An antibody Fv against a bacterial galactosyldiacylglycerol synthase

A lone tyrosine, set on a strand among many acidic side chains, marked the site addressed on this bacterial galactosyldiacylglycerol synthase. The target, possibly a single domain of the enzyme, had the sequence: MPIHLTDLADGREIGTLTDEQFAFLADRLESEDADDDDYYLNKETLDTFEQQGADPHVVALLRTAMANRAEMDIRWQRVEEDLTAHQA

The starting binder was an antibody Fv: VH: QVQLVESGGGVVKPGGSLRVSCVVSGFTFSDYDMHWVRQAPGKGLEWVSSIDYDGDRTNYAESVKGRFTISRDNAKNSLYLQMNSLRAEDTAVYYCAREDEEDGYSVLDGPWGQGTLVTVSS VL: QAVVTQPPSVSGAPGQRVIISCTGSGSNIGLEMVVHWYQQLPGTAPKLLIYGNNNRPSGVPDRFSGSKSGTSASLAITGLQAEDEADYYCQSRIGRNRYVFGGGTKLTVL

Computed backbone of the complex, before any changes:
Amino acid sequence: MPIHLTDLADGREIGTLTDEQFAFLADRLESEDADDDDYYLNKETLDTFEQQGADPHVVALLRTAMANRAEMDIRWQRVEEDLTAHQA
Amino acid sequence: QVQLVESGGGVVKPGGSLRVSCVVSGFTFSDYDMHWVRQAPGKGLEWVSSIDYDGDRTNYAESVKGRFTISRDNAKNSLYLQMNSLRAEDTAVYYCAREDEEDGYSVLDGPWGQGTLVTVSS
Amino acid sequence: QAVVTQPPSVSGAPGQRVIISCTGSGSNIGLEMVVHWYQQLPGTAPKLLIYGNNNRPSGVPDRFSGSKSGTSASLAITGLQAEDEADYYCQSRIGRNRYVFGGGTKLTVL
């Protein structure tokens, strides 16, 4: 299932991750509650992800979204697949 | 000039309710996330709650979750904290603080308000 | 749940250097942790002193400095002055709990 990421600062779309790409983030980022749908990231976080072998596309996506900021809060949401469109 | 003014503090018995308010001026309130931070007499700072710029997302410290509700009215430049089921340990000066940005970091860089005292006493 | 811990007090004589520590606990705190420092003079609201581990806002003297290594952060004050007598708080950003304060450190200038 695709995972949509949005920027909590303005609700802007960041991009979409696969389950495997998202699992890399979820395994490394702290969440206080099982129902939480957000994460805090900073530039050190992204550098560490890169050093630990994160998918370069994911790192680039997050760096582009963070832009000139030193940190960013993101929201994630699993998106139900459209079964009629997902035949490839 | 940026100003944040808290009000609504007072004395209340355990189990009671109270609402504190923060009225702001000197900036576009609807552009900023806002926070409540409290300080018990002679004790340290404790983050209490936050609300995003449009009120869509709220967060609470575990010690107040389920009892306190943060809200905002952007048309009135006002931030609120509704406190229910008050306990002696909720006695504190309550500050509102604006989340600001310094060199790309989100900070509580103020100015902070002067605070409003809430006393929970039998 | 992640917390940050400070010593309850430190002291120093005028002109000396003091260090105030801020130690985080919890998984992944070193990956996500950014530390801000606040000064609270007696009878006043807190004031931002250091942000983003080691940056000074405009108007903060360069005798105040911050550093971070892993889950440990430090505020250093050199050339200690009587007016530095205050309470100092570290604050970190940790996951959904966006701002977690340490317990505070009372600095006494002897």

All structures and outcomes described here were computed predictions, and none was tested by experiment. Numbering is sequential along each chain rather than by an antibody scheme. Binder residues are marked VH or VL, and unmarked residues belong to the target.

Variant 1. The replacement VH Y105D put a carboxylate in CDR-H3, where the tyrosine had rested against Ala70 in a target loop. Introduced into the starting design, it was a large setback for predicted binding. No reliable complex emerged. Losing the ring and adding negative charge near an acidic surface may both have contributed.

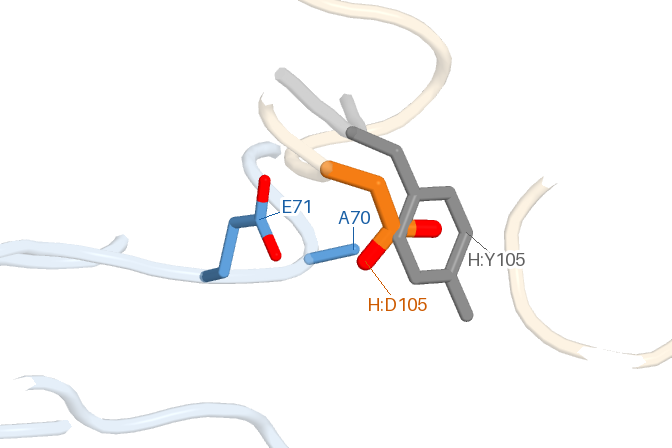
VH Y105D overlaid on the earlier pose near Ala70 and Glu71, with the old side chain gray, the new one orange and target residues blue. In every panel, a dashed line is a polar contact in that particular model; the text counts only contacts that most of the models share.

Variant 2. VH G104A added a methyl group to a CDR-H3 glycine whose backbone was hydrogen-bonded to that of Ala70. It appeared to impair modelled binding and was dropped. The alanine kept the hydrogen bond and touched Arg69, but VH Arg57 lost its salt bridge to Asp37. The added bulk, or the loss of glycine's backbone freedom, may have shifted how the Fv sat.

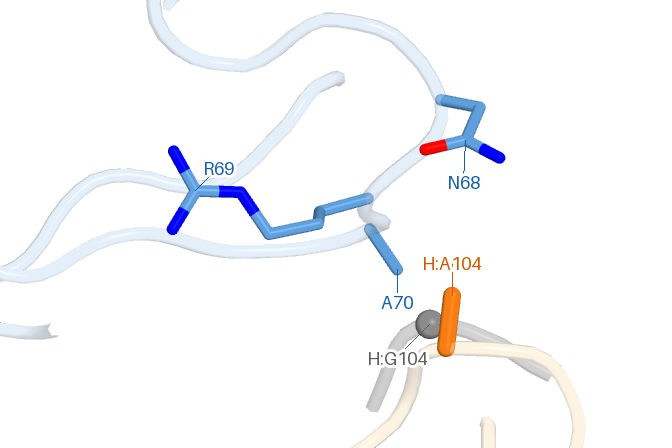
VH G104A beside target Asn68, Arg69 and Ala70.

Variant 3. VH Y53F in CDR-H2 accompanied VL R93N and R96N in CDR-L3. VH Tyr53 had grazed Ala9 and Asp10, and VL Arg96 had grazed Asp38, whereas VL Arg93 had lain against Tyr40 and formed salt bridges with Glu71 and Asp73. Predicted affinity was severely compromised relative to the start. The binder found no dependable orientation, plausibly because two positive charges facing acidic strands were gone.

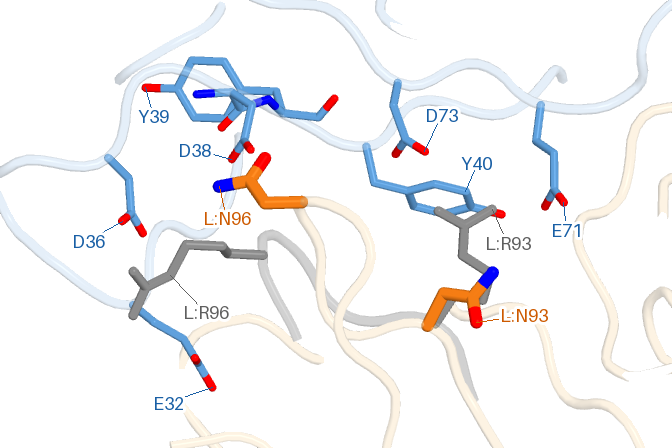
VL R96N and R93N overlaid on the earlier pose near target Asp38, Tyr40, Glu71 and Asp73.

Variant 4. VL E32F and M33P in CDR-L1 were combined with VL R93I at the Tyr40 contact. VL Glu32 had made a backbone hydrogen bond to Asn42, while VL Met33 had no lasting partner. Benchmarked against the working design, still the starting sequence, the variant ranked far lower for predicted binding. Its placement was uncertain. Isoleucine could not supply the arginine's salt bridges, and proline may also have distorted CDR-L1.

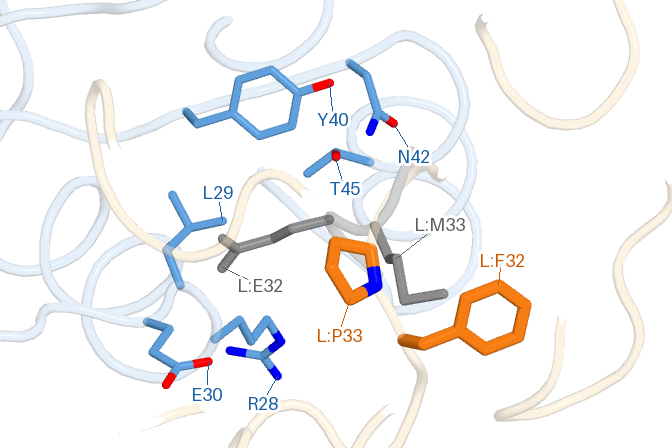
VL E32F and M33P overlaid on the earlier pose near target Tyr40, Asn42 and Thr45.

Variant 5. VH Y53M and D56N altered CDR-H2 residues that had only brushed the target, the first at Ala9 and Asp10 and the second at Arg75. VL R93L replaced the arginine bridging Glu71 and Asp73. Together they were a major setback for computed binding, and no clear interface formed. Leucine might cover a tyrosine ring but cannot pair with carboxylates, a likely though unisolated cause.

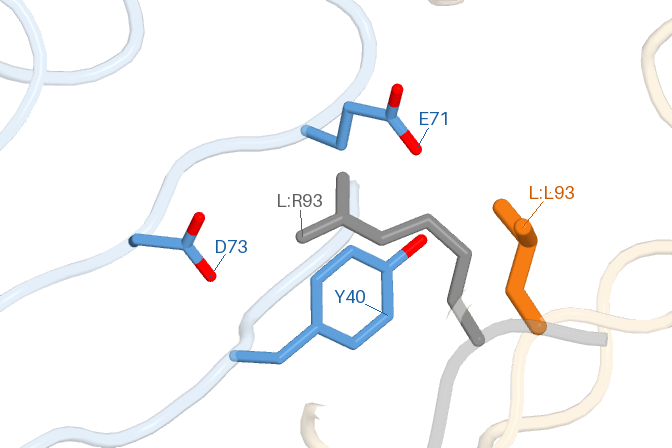
VL R93L with target Tyr40, Glu71 and Asp73.

Variant 6. VH Y105I, VL E32F and VL R93I placed hydrocarbon side chains at the contacts with Ala70, Asn42 and Tyr40, respectively. The set appeared to impair predicted binding severely. With no trustworthy pose, it could only be inferred that added hydrophobicity was a poor exchange for charge pairing on so polar a surface.

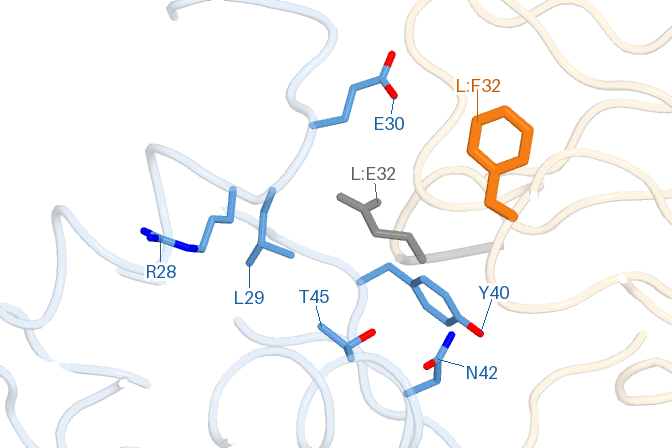
VL E32F overlaid on the earlier pose near target Tyr40, Asn42 and Thr45.

Variant 7. VH Y105I and VL R93I, again at the Ala70 and Tyr40 contacts, were joined by VL N97M. That CDR-L3 asparagine had touched and hydrogen-bonded to target Glu32. Expected affinity was heavily compromised, and the starting design stood. No settled complex was obtained, and methionine may have cost a further polar contact on top of the salt bridges.

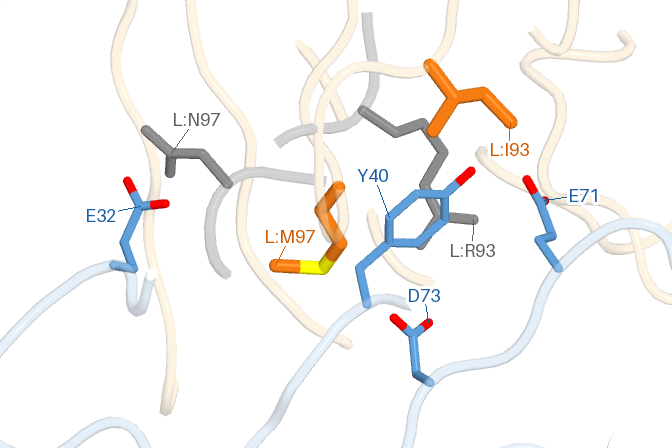
VL R93I and N97M with target Glu32, Tyr40, Glu71 and Asp73.

Variant 8. VH S106P, VL E32F and VL R96K changed three loops at once. VH Ser106 and VL Glu32 had made backbone hydrogen bonds to Glu71 and Asn42, respectively, and VL Arg96 had scarcely reached Asp38. Against the working design, the variant ranked far higher for predicted binding and took its place. VH Pro106, lacking an amide hydrogen, now leaned on Glu71. VL Phe32 kept the Asn42 bond and covered Thr45 and Thr48 on a helix. VL Lys96 lay against target Glu32 and Asp38, with a backbone hydrogen bond to the former and salt bridges to Asp36 and Asp38. Meanwhile VH Arg57 exchanged Asp37 and Asp38 for Asp73 and was no longer close to the like-charged Arg75. Better charge pairing and a stiffer CDR-H3 were plausible reasons, although no single replacement could be credited.

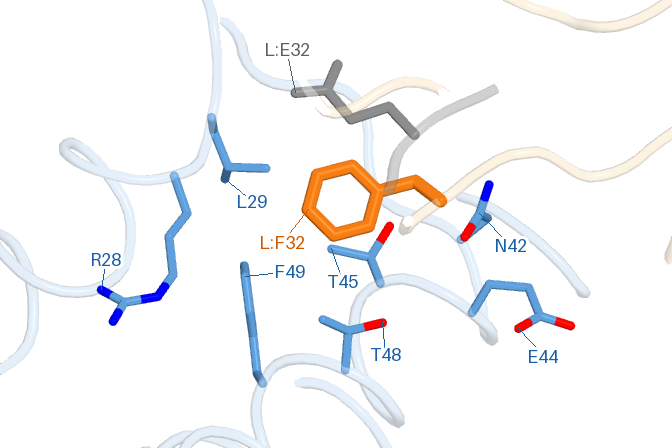
VL E32F with target Asn42, Glu44, Thr45 and Thr48.

Variant 9. VL R98Y replaced a CDR-L3 arginine that had no persistent contact with the target. Introduced into the new working design, it was a setback for predicted binding and was not kept. The tyrosine found no partner either, so contacts did not explain the result. Weaker long-range attraction to the acidic target was one possibility.

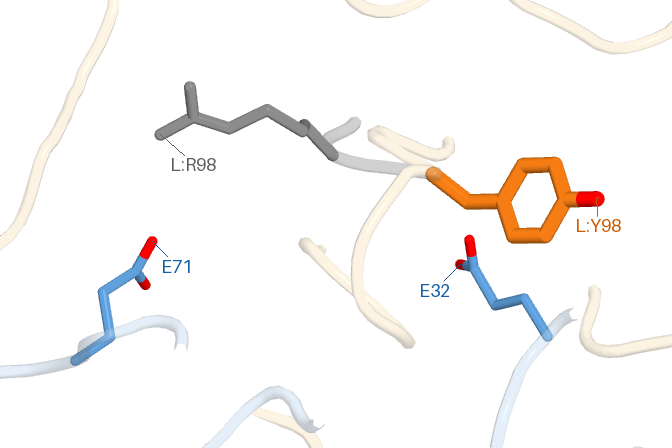
VL R98Y with target Glu32 and Glu71.

Variant 10. VL R93I was made alone, at the arginine that engaged Tyr40, Glu71 and Asp73. It appeared to impair modelled binding greatly, leaving no credible bound arrangement. Arginine can lay its long, flat-ended side chain against a ring while pairing with two carboxylates, a combination that short, uncharged isoleucine cannot offer. This loss probably contributed to the results of variants 3 to 7 as well.

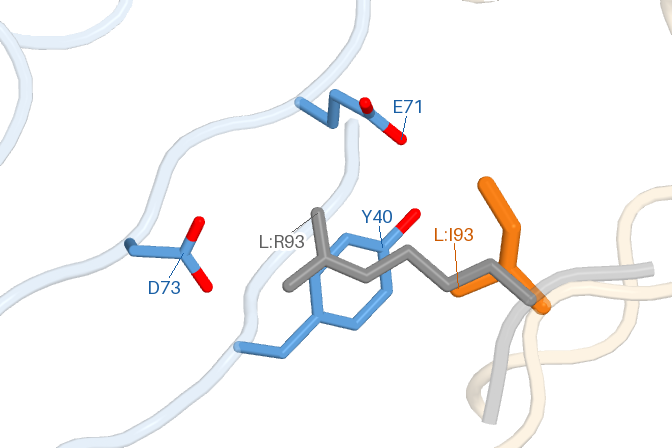
VL R93I with target Tyr40, Glu71 and Asp73.

Variant 11. VH D54I, at a CDR-H2 position with no regular contact, was combined with VL R93I at Tyr40 and with VL K96R, which reverted the lysine engaging target Glu32, Asp36 and Asp38. Predicted affinity was sharply compromised, and the binding mode was unresolved. Because VL R93I had done similar harm alone, little could be concluded about its companions.

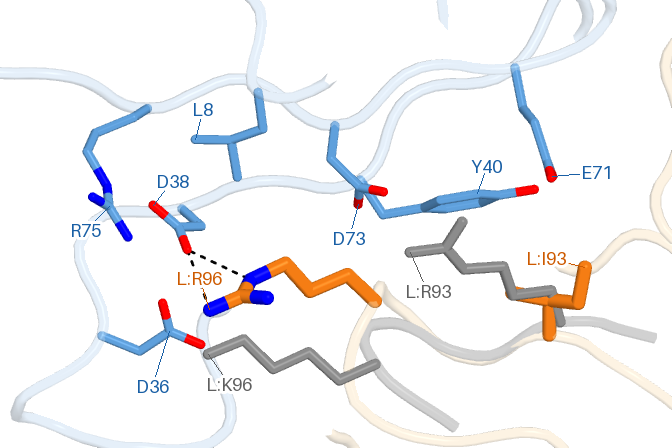
VL K96R and R93I with target Asp36, Asp38, Tyr40, Glu71 and Asp73.

Variant 12. VL F32E restored the original glutamate where phenylalanine had bonded through its backbone to Asn42 and covered Thr45 and Thr48. Benchmarked against the working design, the variant ranked higher for computed binding and was adopted. The glutamate made backbone hydrogen bonds to Asn42 and Thr45, lay along Glu44, Thr45 and Thr48, and hydrogen-bonded to Thr48. VH Tyr105 gained contact with Lys43 and Glu44, including a hydrogen bond to the latter, although VL Ser27 and VL Asn28 lost their bonds to Glu30 and the Arg28 backbone. The hydroxyl-bearing helix face seemed to prefer a polar partner, suggesting that the gain in variant 8 had come from one or both of its other replacements.

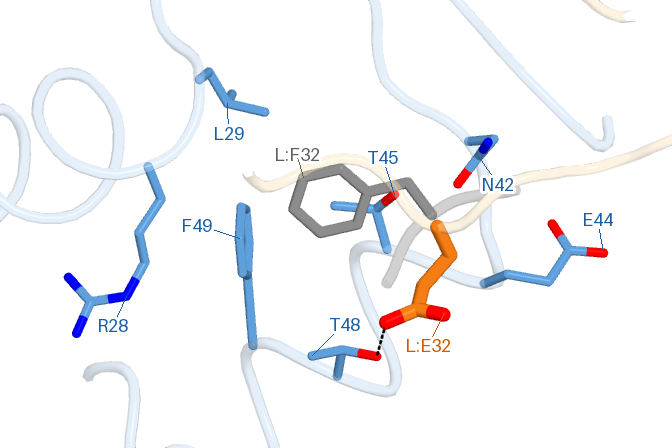
VL F32E with target Asn42, Glu44, Thr45 and Thr48.

Variant 13. VH Y105S shortened the residue now touching Lys43, Glu44 and Ala70. In CDR-L1, VL I29R replaced a marginal contact with Arg28 and Glu30, and VL V34T a valine resting on Glu44. The three were a large setback for expected binding, and the Fv could not be placed reliably. Serine was probably too short to span helix and loop, and the new arginine may have been repelled by Arg28.

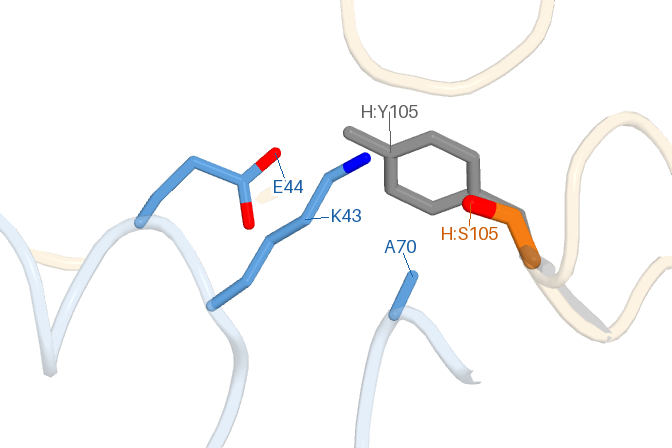
VH Y105S overlaid on the earlier pose near target Lys43, Glu44 and Ala70.

Variant 14. VH R57P replaced the CDR-H2 arginine that touched Leu8 and paired with Asp73. It came with VH Y105Q, at the contact with Lys43, Glu44 and Ala70, and VL R98L, at a position without a steady partner. The combination appeared to impair predicted binding severely and gave no well-defined complex. The loss of two positive charges, the missing ring and strain from proline were all possible causes.

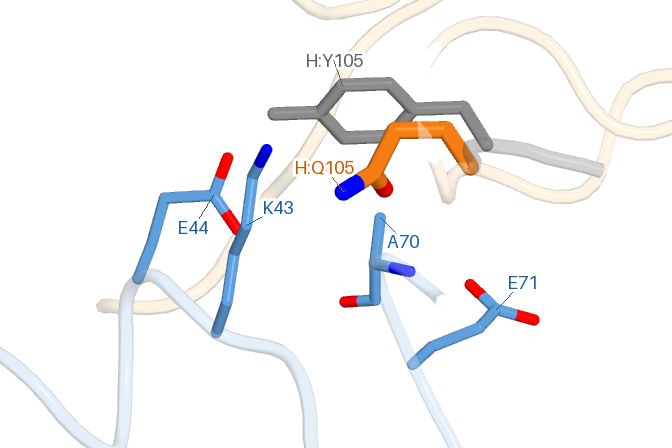
VH Y105Q overlaid on the earlier pose near target Lys43, Glu44, Ala70 and Glu71.

Variant 15. VH G104H and Y105P rebuilt the CDR-H3 segment that held Ala70 and reached the helix, while VL R93I replaced the arginine on Tyr40. Modelled affinity was greatly compromised, and no convincing pose remained. VL R93I could have sufficed, although histidine was also unlikely to suit a position where even alanine had been unfavorable.

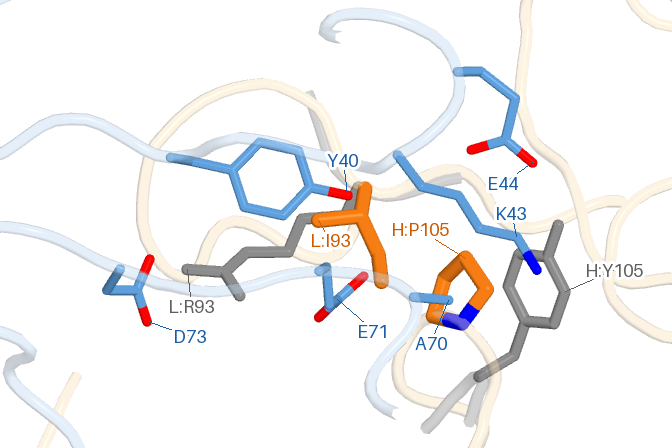
VH Y105P and VL R93I overlaid on the earlier pose near target Tyr40, Glu44, Ala70, Glu71 and Asp73.

Variant 16. VH D103N, VL M33L and VL I94L were conservative replacements at the edge of the interface. VH Asp103 had skimmed Lys43, Asn68 and Ala70, VL Ile94 had skimmed target Glu32, and VL Met33 had no stable contact. Against the working design, the variant ranked higher for predicted binding, and all three were carried forward. VH Asn103 only brushed Asn68 and neither leucine held a contact, so the interface offered no direct explanation. Removing a negative charge may have eased repulsion, or the leucines may have settled their loops.

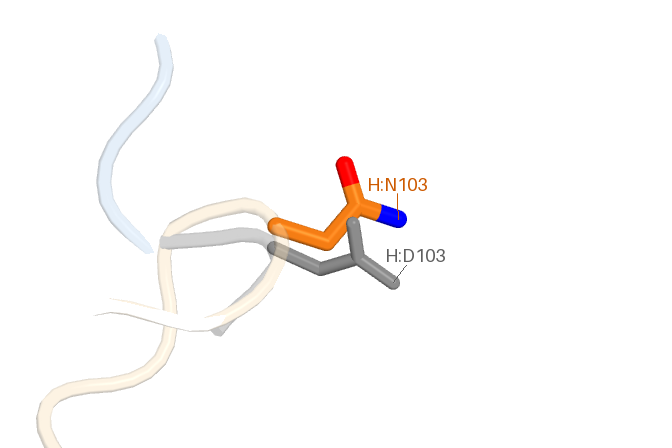
VH D103N, with no target residue near enough to be drawn.

Variant 17. VH Y53F, at a glancing contact with Ala9, accompanied VL L31E and K96D. VL Leu31 had nestled against Tyr40 and Thr45. VL Lys96, though near Arg75, had paired with Asp38 and bonded through its backbone to target Glu32. Introduced into the working design, the set was a severe setback for predicted binding, with no dependable docked structure. Aspartate probably turned attraction to Asp38 into repulsion, while glutamate put charge into a nonpolar contact, but their shares could not be separated.

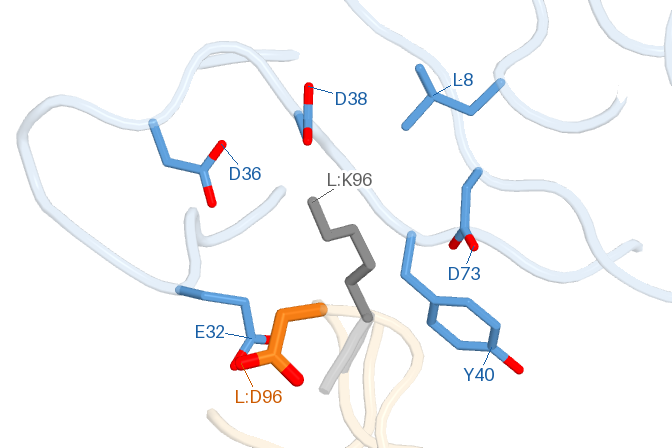
VL K96D overlaid on the earlier pose near target Glu32, Asp36, Asp38 and Tyr40.

The best design overall was variant 16, which had a confidently modelled interface and ranked far above the start for predicted binding. It carried VH D103N and S106P with VL M33L, I94L and R96K: VH: QVQLVESGGGVVKPGGSLRVSCVVSGFTFSDYDMHWVRQAPGKGLEWVSSIDYDGDRTNYAESVKGRFTISRDNAKNSLYLQMNSLRAEDTAVYYCAREDEENGYPVLDGPWGQGTLVTVSS VL: QAVVTQPPSVSGAPGQRVIISCTGSGSNIGLELVVHWYQQLPGTAPKLLIYGNNNRPSGVPDRFSGSKSGTSASLAITGLQAEDEADYYCQSRLGKNRYVFGGGTKLTVL

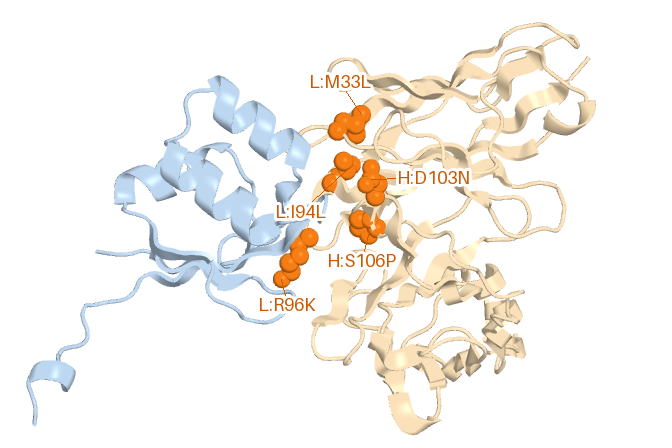
The whole final complex, with the target pale blue, the binder pale orange and side chains that differ from the start as orange spheres.

The predictions favored a binder that met the target's acidic strands with positive side chains. The clearest case was arginine at VL 93, lying on Tyr40 and pairing with Glu71 and Asp73. Lysine at VL 96 served Asp38 and arginine at VH 57 served Asp73, though neither was tested alone. In CDR-H3, the favored residues were glycine at VH 104 against the Ala70 backbone and tyrosine at VH 105 reaching from Ala70 to Lys43 and Glu44, with proline at VH 106 accommodated against Glu71. Along the helix, a hydrogen-bonding glutamate at VL 32 was preferred to phenylalanine, flanked by nonpolar contacts from VL Leu31 and VL Val34.

The predictions disfavored uncharged replacements of VL Arg93, aspartate at VH 105, added bulk at VH 104 and tyrosine in place of VL Arg98, which touched target Glu32 in the final model. With less certainty, because the replacements came in groups, they also argued against other substitutes for VH Tyr105 and against new carboxylates at VL 31 and VL 96.